# Mutating a nanobody against a bacterial TlpA family disulfide reductase

Target sequence: MNNRIYKSLSIALVLILTNFLNIQGVSAAQTLTEVKGKPAAVNFKLEDQEGKFIQLTDYKGKVVIVNFWATWCPPCRKEMPSMQRAWEKLQKEDIVMLAINIGEDSDAIFTFTAEYPVDFPLLMDKTSSVSREWHVRGLPSTYVIDPQGRIIYQAIGGREWDAPEILEKIRKLKK

Starting nanobody: QVQLQESGGGLVQPGGSLRLSCAASGTTRTPLIMGWYRQAPGKERELVASIFIGGHAFYAESVEGRFTISRDNVKNTLYLQMNSLKPEDTAMYYCRDFDRNSWGQGTQVTVSS

The site on the target spans W72, C73, P74 and P75, the neighboring I102 and G103, the stretch from K126 to R132, and a loop from V136 to L139. Both chains are numbered sequentially, without an antibody scheme. Mutated residues always belong to the nanobody.

Every structure and binding effect here is a computer model's prediction, not a measurement.

## 1. I33->F, I53->L, F58->L, F98->L

I33 rests on target I102, I53 on R137, F98 on W72, and F58 on W72 through P75 plus L139. The variant is predicted to diminish binding sharply. No reliable pose emerges, so the cause is unclear.

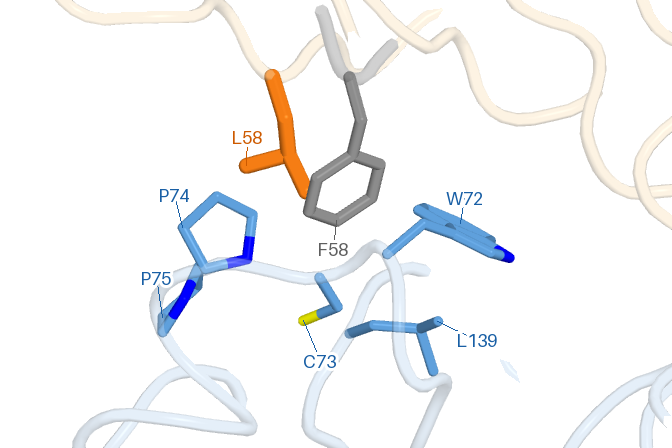
F58->L beside target W72, P74 and L139, with the old side chain gray, the new one orange and the target blue. Throughout, dashed lines are the polar contacts of just the one model drawn; the text counts only contacts that most of the models share.

## 2. P31->D, I53->D

P31 grazes target R132, and I53 lies against R137. These mutations are expected to hurt badly. The model cannot place the nanobody with confidence; nearby arginines apparently do not guarantee a welcome for acids.

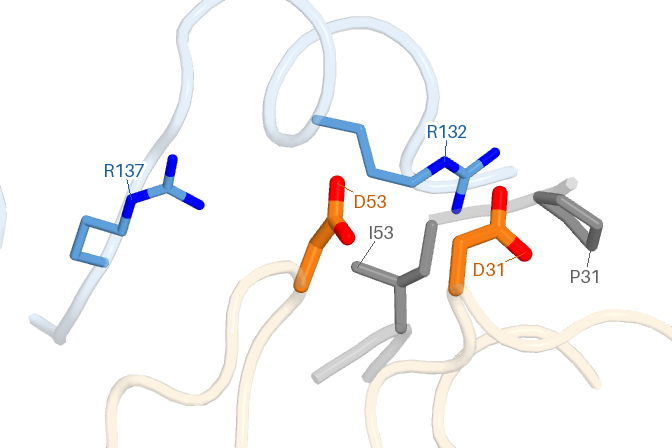
P31->D and I53->D with target R132 and R137.

## 3. T30->V, H56->Q

The T30 backbone hydrogen-bonds to target R132, and H56 sits against G138. The pair is predicted to stabilize the complex and becomes the best design so far. V30 keeps the backbone bond, while Q56 adds a hydrogen bond to the target's L139 backbone. A flexible amide may reach this loop better, though either mutation could be responsible.

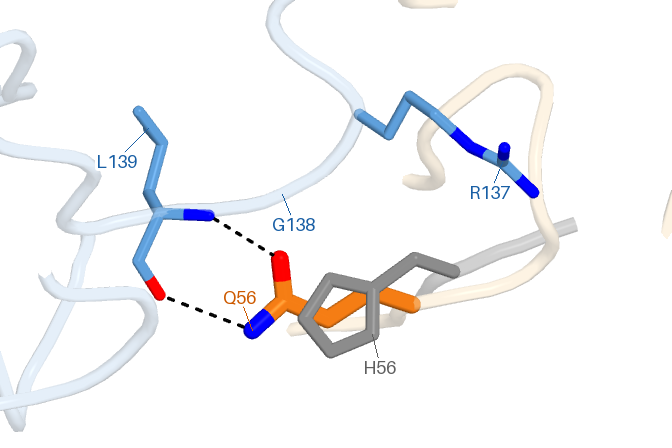
H56->Q at target R137, G138 and L139.

## 4. L32->S, I33->T, F52->Y, F58->Y

L32 touches target S128 and S131, I33 touches W72 and I102, F52 spans W72 and R137 through L139, and F58 covers W72 through P75. Predicted binding falls steeply, leaving no trustworthy pose. Each mutation brings a hydroxyl into a nonpolar contact, where burying it may be costly.

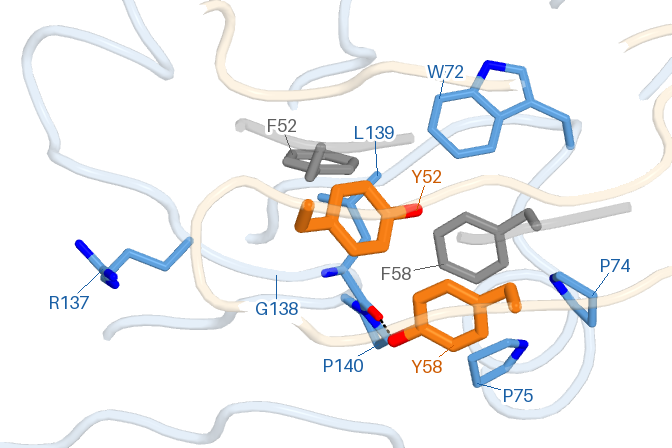
F52->Y and F58->Y near target W72, P74 and L139.

## 5. F52->Y, F58->L

Both phenylalanines lean on target W72, with F52 also meeting the G138 loop and F58 the prolines. This variant is predicted to destabilize the complex severely. Its placement is too uncertain to separate the added hydroxyl from the lost ring.

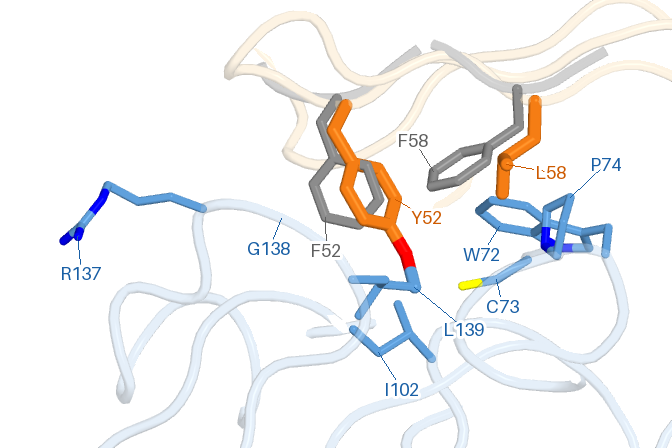
F52->Y and F58->L around target W72, P74 and G138.

## 6. R29->Y, V30->P, I33->A, F58->N

R29 sits near the like-charged target R132, which bonds to the V30 backbone. I33 and F58 flank target W72. The set is expected to hurt greatly. P30 keeps the bond, but Y29 finds no lasting partner, A33 loses target I102, and N58 holds only the prolines. Nanobody R96 also loses its hydrogen bond to target G103. Reduced hydrophobic packing probably outweighs any relief of repulsion.

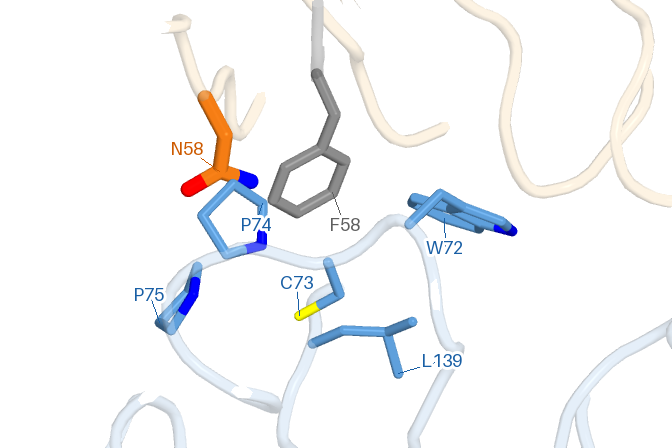
F58->N beside target W72, P74 and P75.

## 7. F58->L, F98->Y

Both rings contact target W72, and F58 extends to P75. The prediction is a large loss of binding. Y98 still meets W72, while L58 falls short of P75. Leucine may cover this patch less well than a flat ring, although the tyrosine hydroxyl could share the blame.

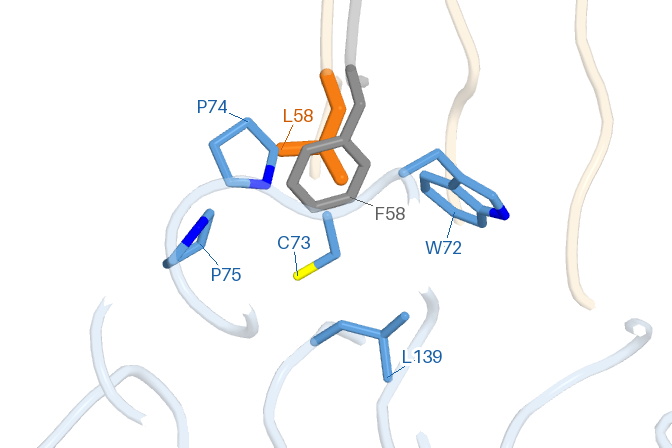
F58->L against target W72 through P75.

## 8. F52->I, F98->E

F52 bridges target W72 and the G138 loop, and F98 lies on W72. The variant is predicted to diminish binding. I52 keeps those contacts, but E98 leaves W72 and only brushes target G103, whose bond to nanobody R96 disappears. Trading aromatic packing for a charge seems the likelier cost.

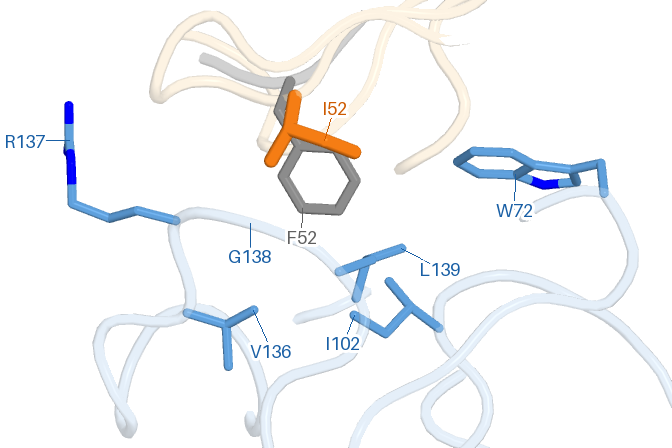
F52->I among target W72, R137, G138 and L139.

## 9. S50->R, F58->E

The small S50 and the aromatic F58 both adjoin target W72. Substituting them is predicted to destabilize the complex greatly. No dependable pose results; two long, charged side chains plausibly fit poorly around the tryptophan.

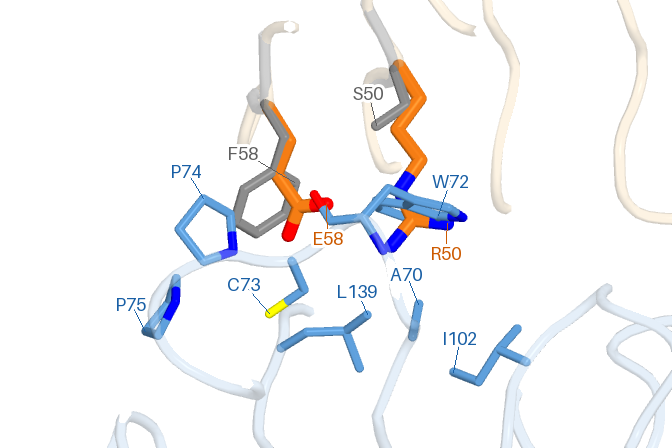
S50->R and F58->E near target W72 and P74, overlaid on the earlier design's pose.

## 10. R29->A, I33->D

R29 neighbors target R132, while I33 nestles against W72 and I102. Expected binding drops sharply, and the model settles on no clear arrangement. A carboxylate between two hydrophobic residues is the natural suspect.

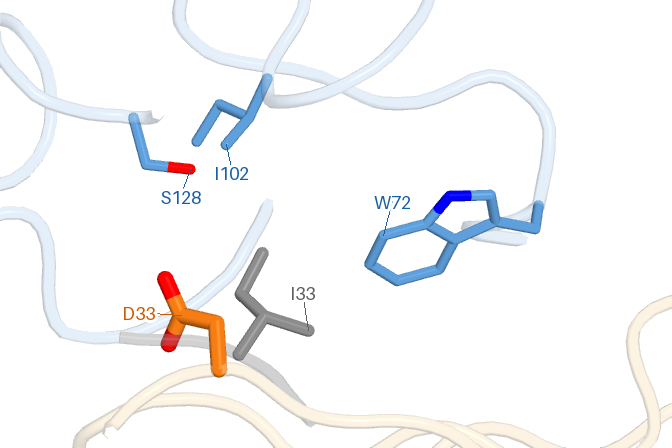
I33->D near target W72 and I102, overlaid on the earlier design's pose.

## 11. P31->V, S50->G, F58->A, R96->Y

P31 skims target R132, S50 and F58 contact W72, and R96 hydrogen-bonds to the G103 backbone. Together the mutations are expected to hurt severely. The pose is unresolved, but stripping two side chains from around W72 could well contribute.

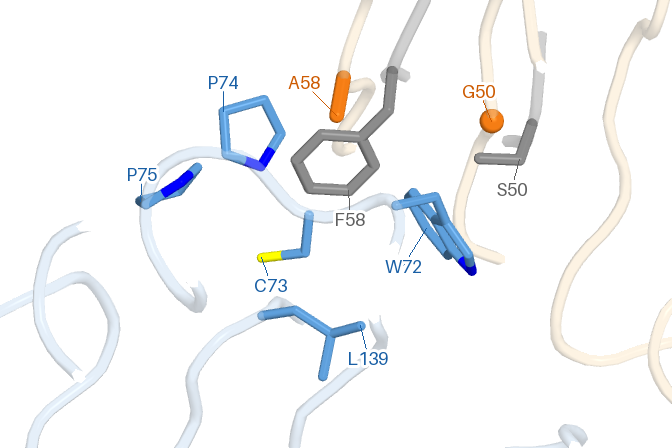
S50->G and F58->A by target W72, P74 and P75.

## 12. L32->Q, R100->G

L32 rests on target S128 and S131, whereas R100 has no consistent partner. This variant is predicted to boost binding and takes over as the best design so far. Q32 hydrogen-bonds to the target's V136 backbone, and G100 forms a backbone-to-backbone bond with T127, as does no other residue in this variant's CDR3. These gains may outweigh losing the V30 bond to target R132 and the I33 contact with W72.

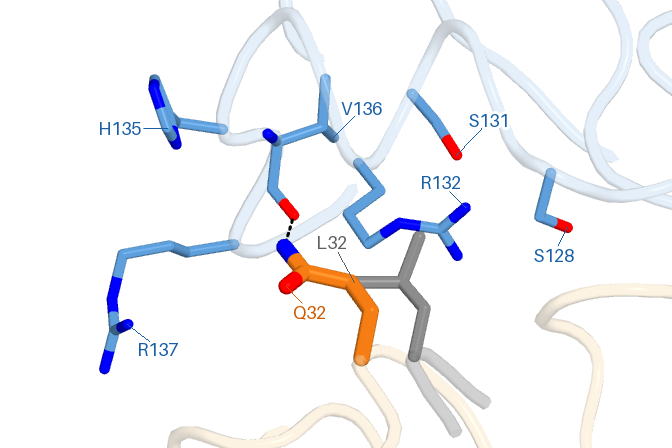
L32->Q near target S128, S131 and V136.

## 13. D99->G, G100->L

D99 forms a salt bridge with target R132, and G100 bonds to T127. A large destabilization is predicted. G99 hardly reaches the target and L100 makes no persistent contact, so the loss of both CDR3 anchors probably explains it.

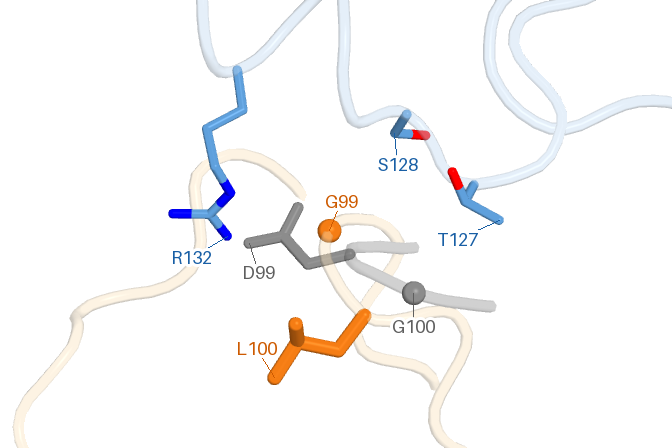
D99->G and G100->L with target T127, S128 and R132.

## 14. I53->V, Q56->A, D99->E, N101->S

I53 brushes target R137, Q56 bonds to L139, D99 pairs with R132, and N101 touches T127. The combination is expected to hurt considerably. E99 preserves the salt bridge, but A56 loses the hydrogen bond, and V53 and S101 make little or no contact. Nanobody F52, F58 and F98 each shed a contact too, suggesting a general loosening.

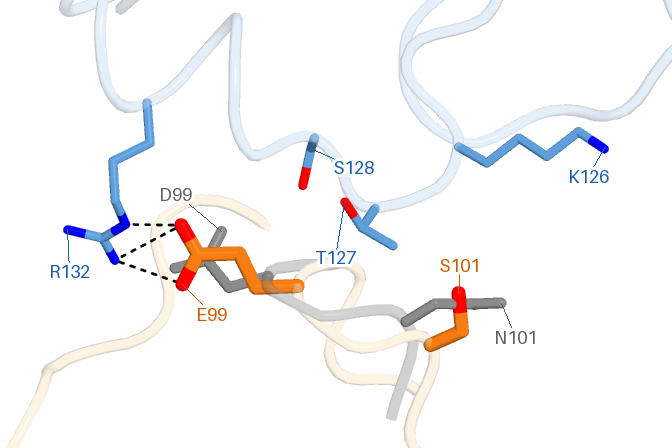
D99->E and N101->S near target K126, T127 and R132.

## 15. R96->W, G100->P

R96 and G100 hydrogen-bond to the target backbone at G103 and T127, respectively. Binding is predicted to diminish drastically, with no credible pose. Tryptophan may be too bulky here, and proline both constrains the loop and lacks a backbone NH.

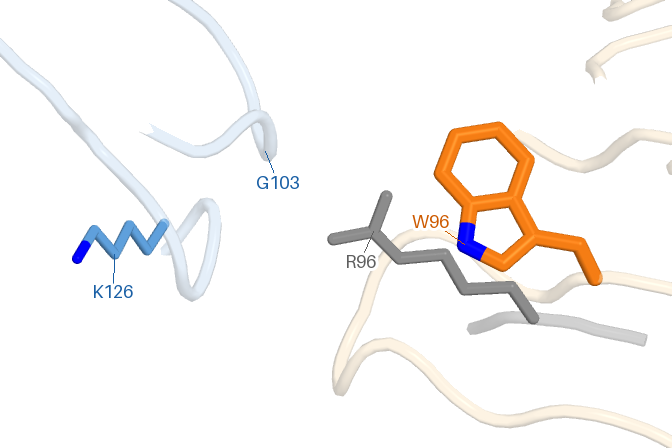
R96->W beside target G103 and K126.

## 16. Q32->F, F52->L, G54->A, G100->R

Q32 bonds to target V136, and G100 to T127. F52 spans target W72, I102 and R137 through L139, while G54 grazes R137. The variant is expected to help and is now the best design so far.

F32 packs against target I102, S128, S131, R132 and V136. L52 retreats to G138 and L139, and A54 settles on R137. R100 has no stable contact and R96 loses its bond to target G103, but V30 regains R132 and I33 regains W72. The ring at 32 plausibly fills enough space to repay the lost bonds, though its effect is not isolated.

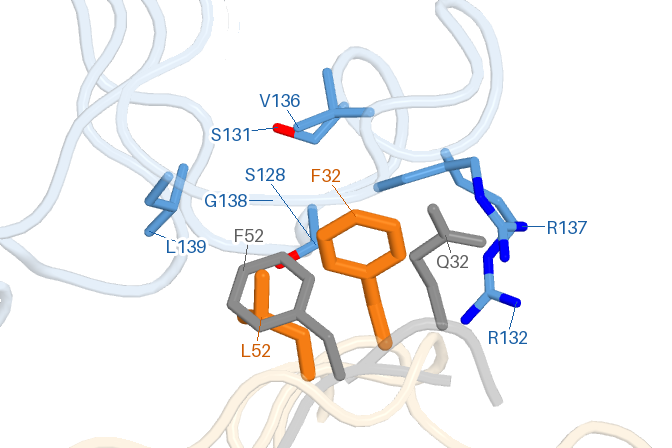
Q32->F and F52->L near target S131, R132, V136 and L139.

## 17. A54->Q, D99->N

A54 lies on target R137, and D99 touches T127 while pairing with R132. The mutations are predicted to destabilize the complex, so they are not kept. Q54 stays on R137, and N99 hydrogen-bonds to target T127 and S128 but gives up the salt bridge. Neutral bonds seem an incomplete substitute for the charge pair.

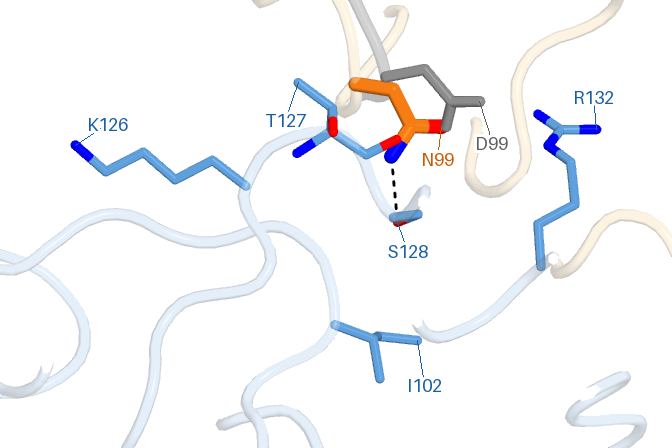
D99->N with target T127, S128 and R132.

## What this target wants

The best design overall is variant 16, carrying T30->V, L32->F, F52->L, G54->A and H56->Q. Its interface is confidently modelled, and it is predicted to bind far better than the starting nanobody.

Final sequence: QVQLQESGGGLVQPGGSLRLSCAASGTTRVPFIMGWYRQAPGKERELVASILIAGQAFYAESVEGRFTISRDNVKNTLYLQMNSLKPEDTAMYYCRDFDRNSWGQGTQVTVSS

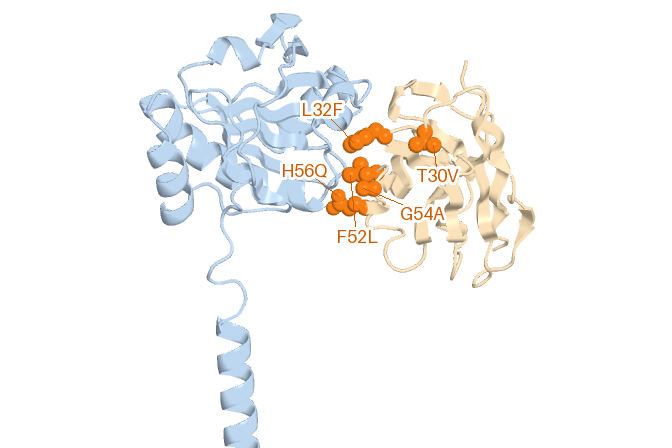
The final complex, with the target pale blue, the nanobody pale orange and side chains that differ from the start as orange spheres.

The predictions favor a largely hydrophobic collar around target W72, built from nanobody I33, L47, F58 and F98 plus the small S50. Every variant that replaces I33, F58 or F98 fares worse, though always with other mutations present.

Along the target's R137 to L139 loop, they favor a nonpolar residue at nanobody position 52, a small one at 54, and a glutamine at 56 to bond with the backbone. Near target R132, they favor aspartate at 99 for the salt bridge and a backbone bond from 30. Position 32 accommodates a hydrogen-bonding glutamine or, in the best design, a broadly packing phenylalanine.

The modelled results argue against adding charges or hydroxyls around target W72, shrinking the nanobody's F58, or neutralizing its D99.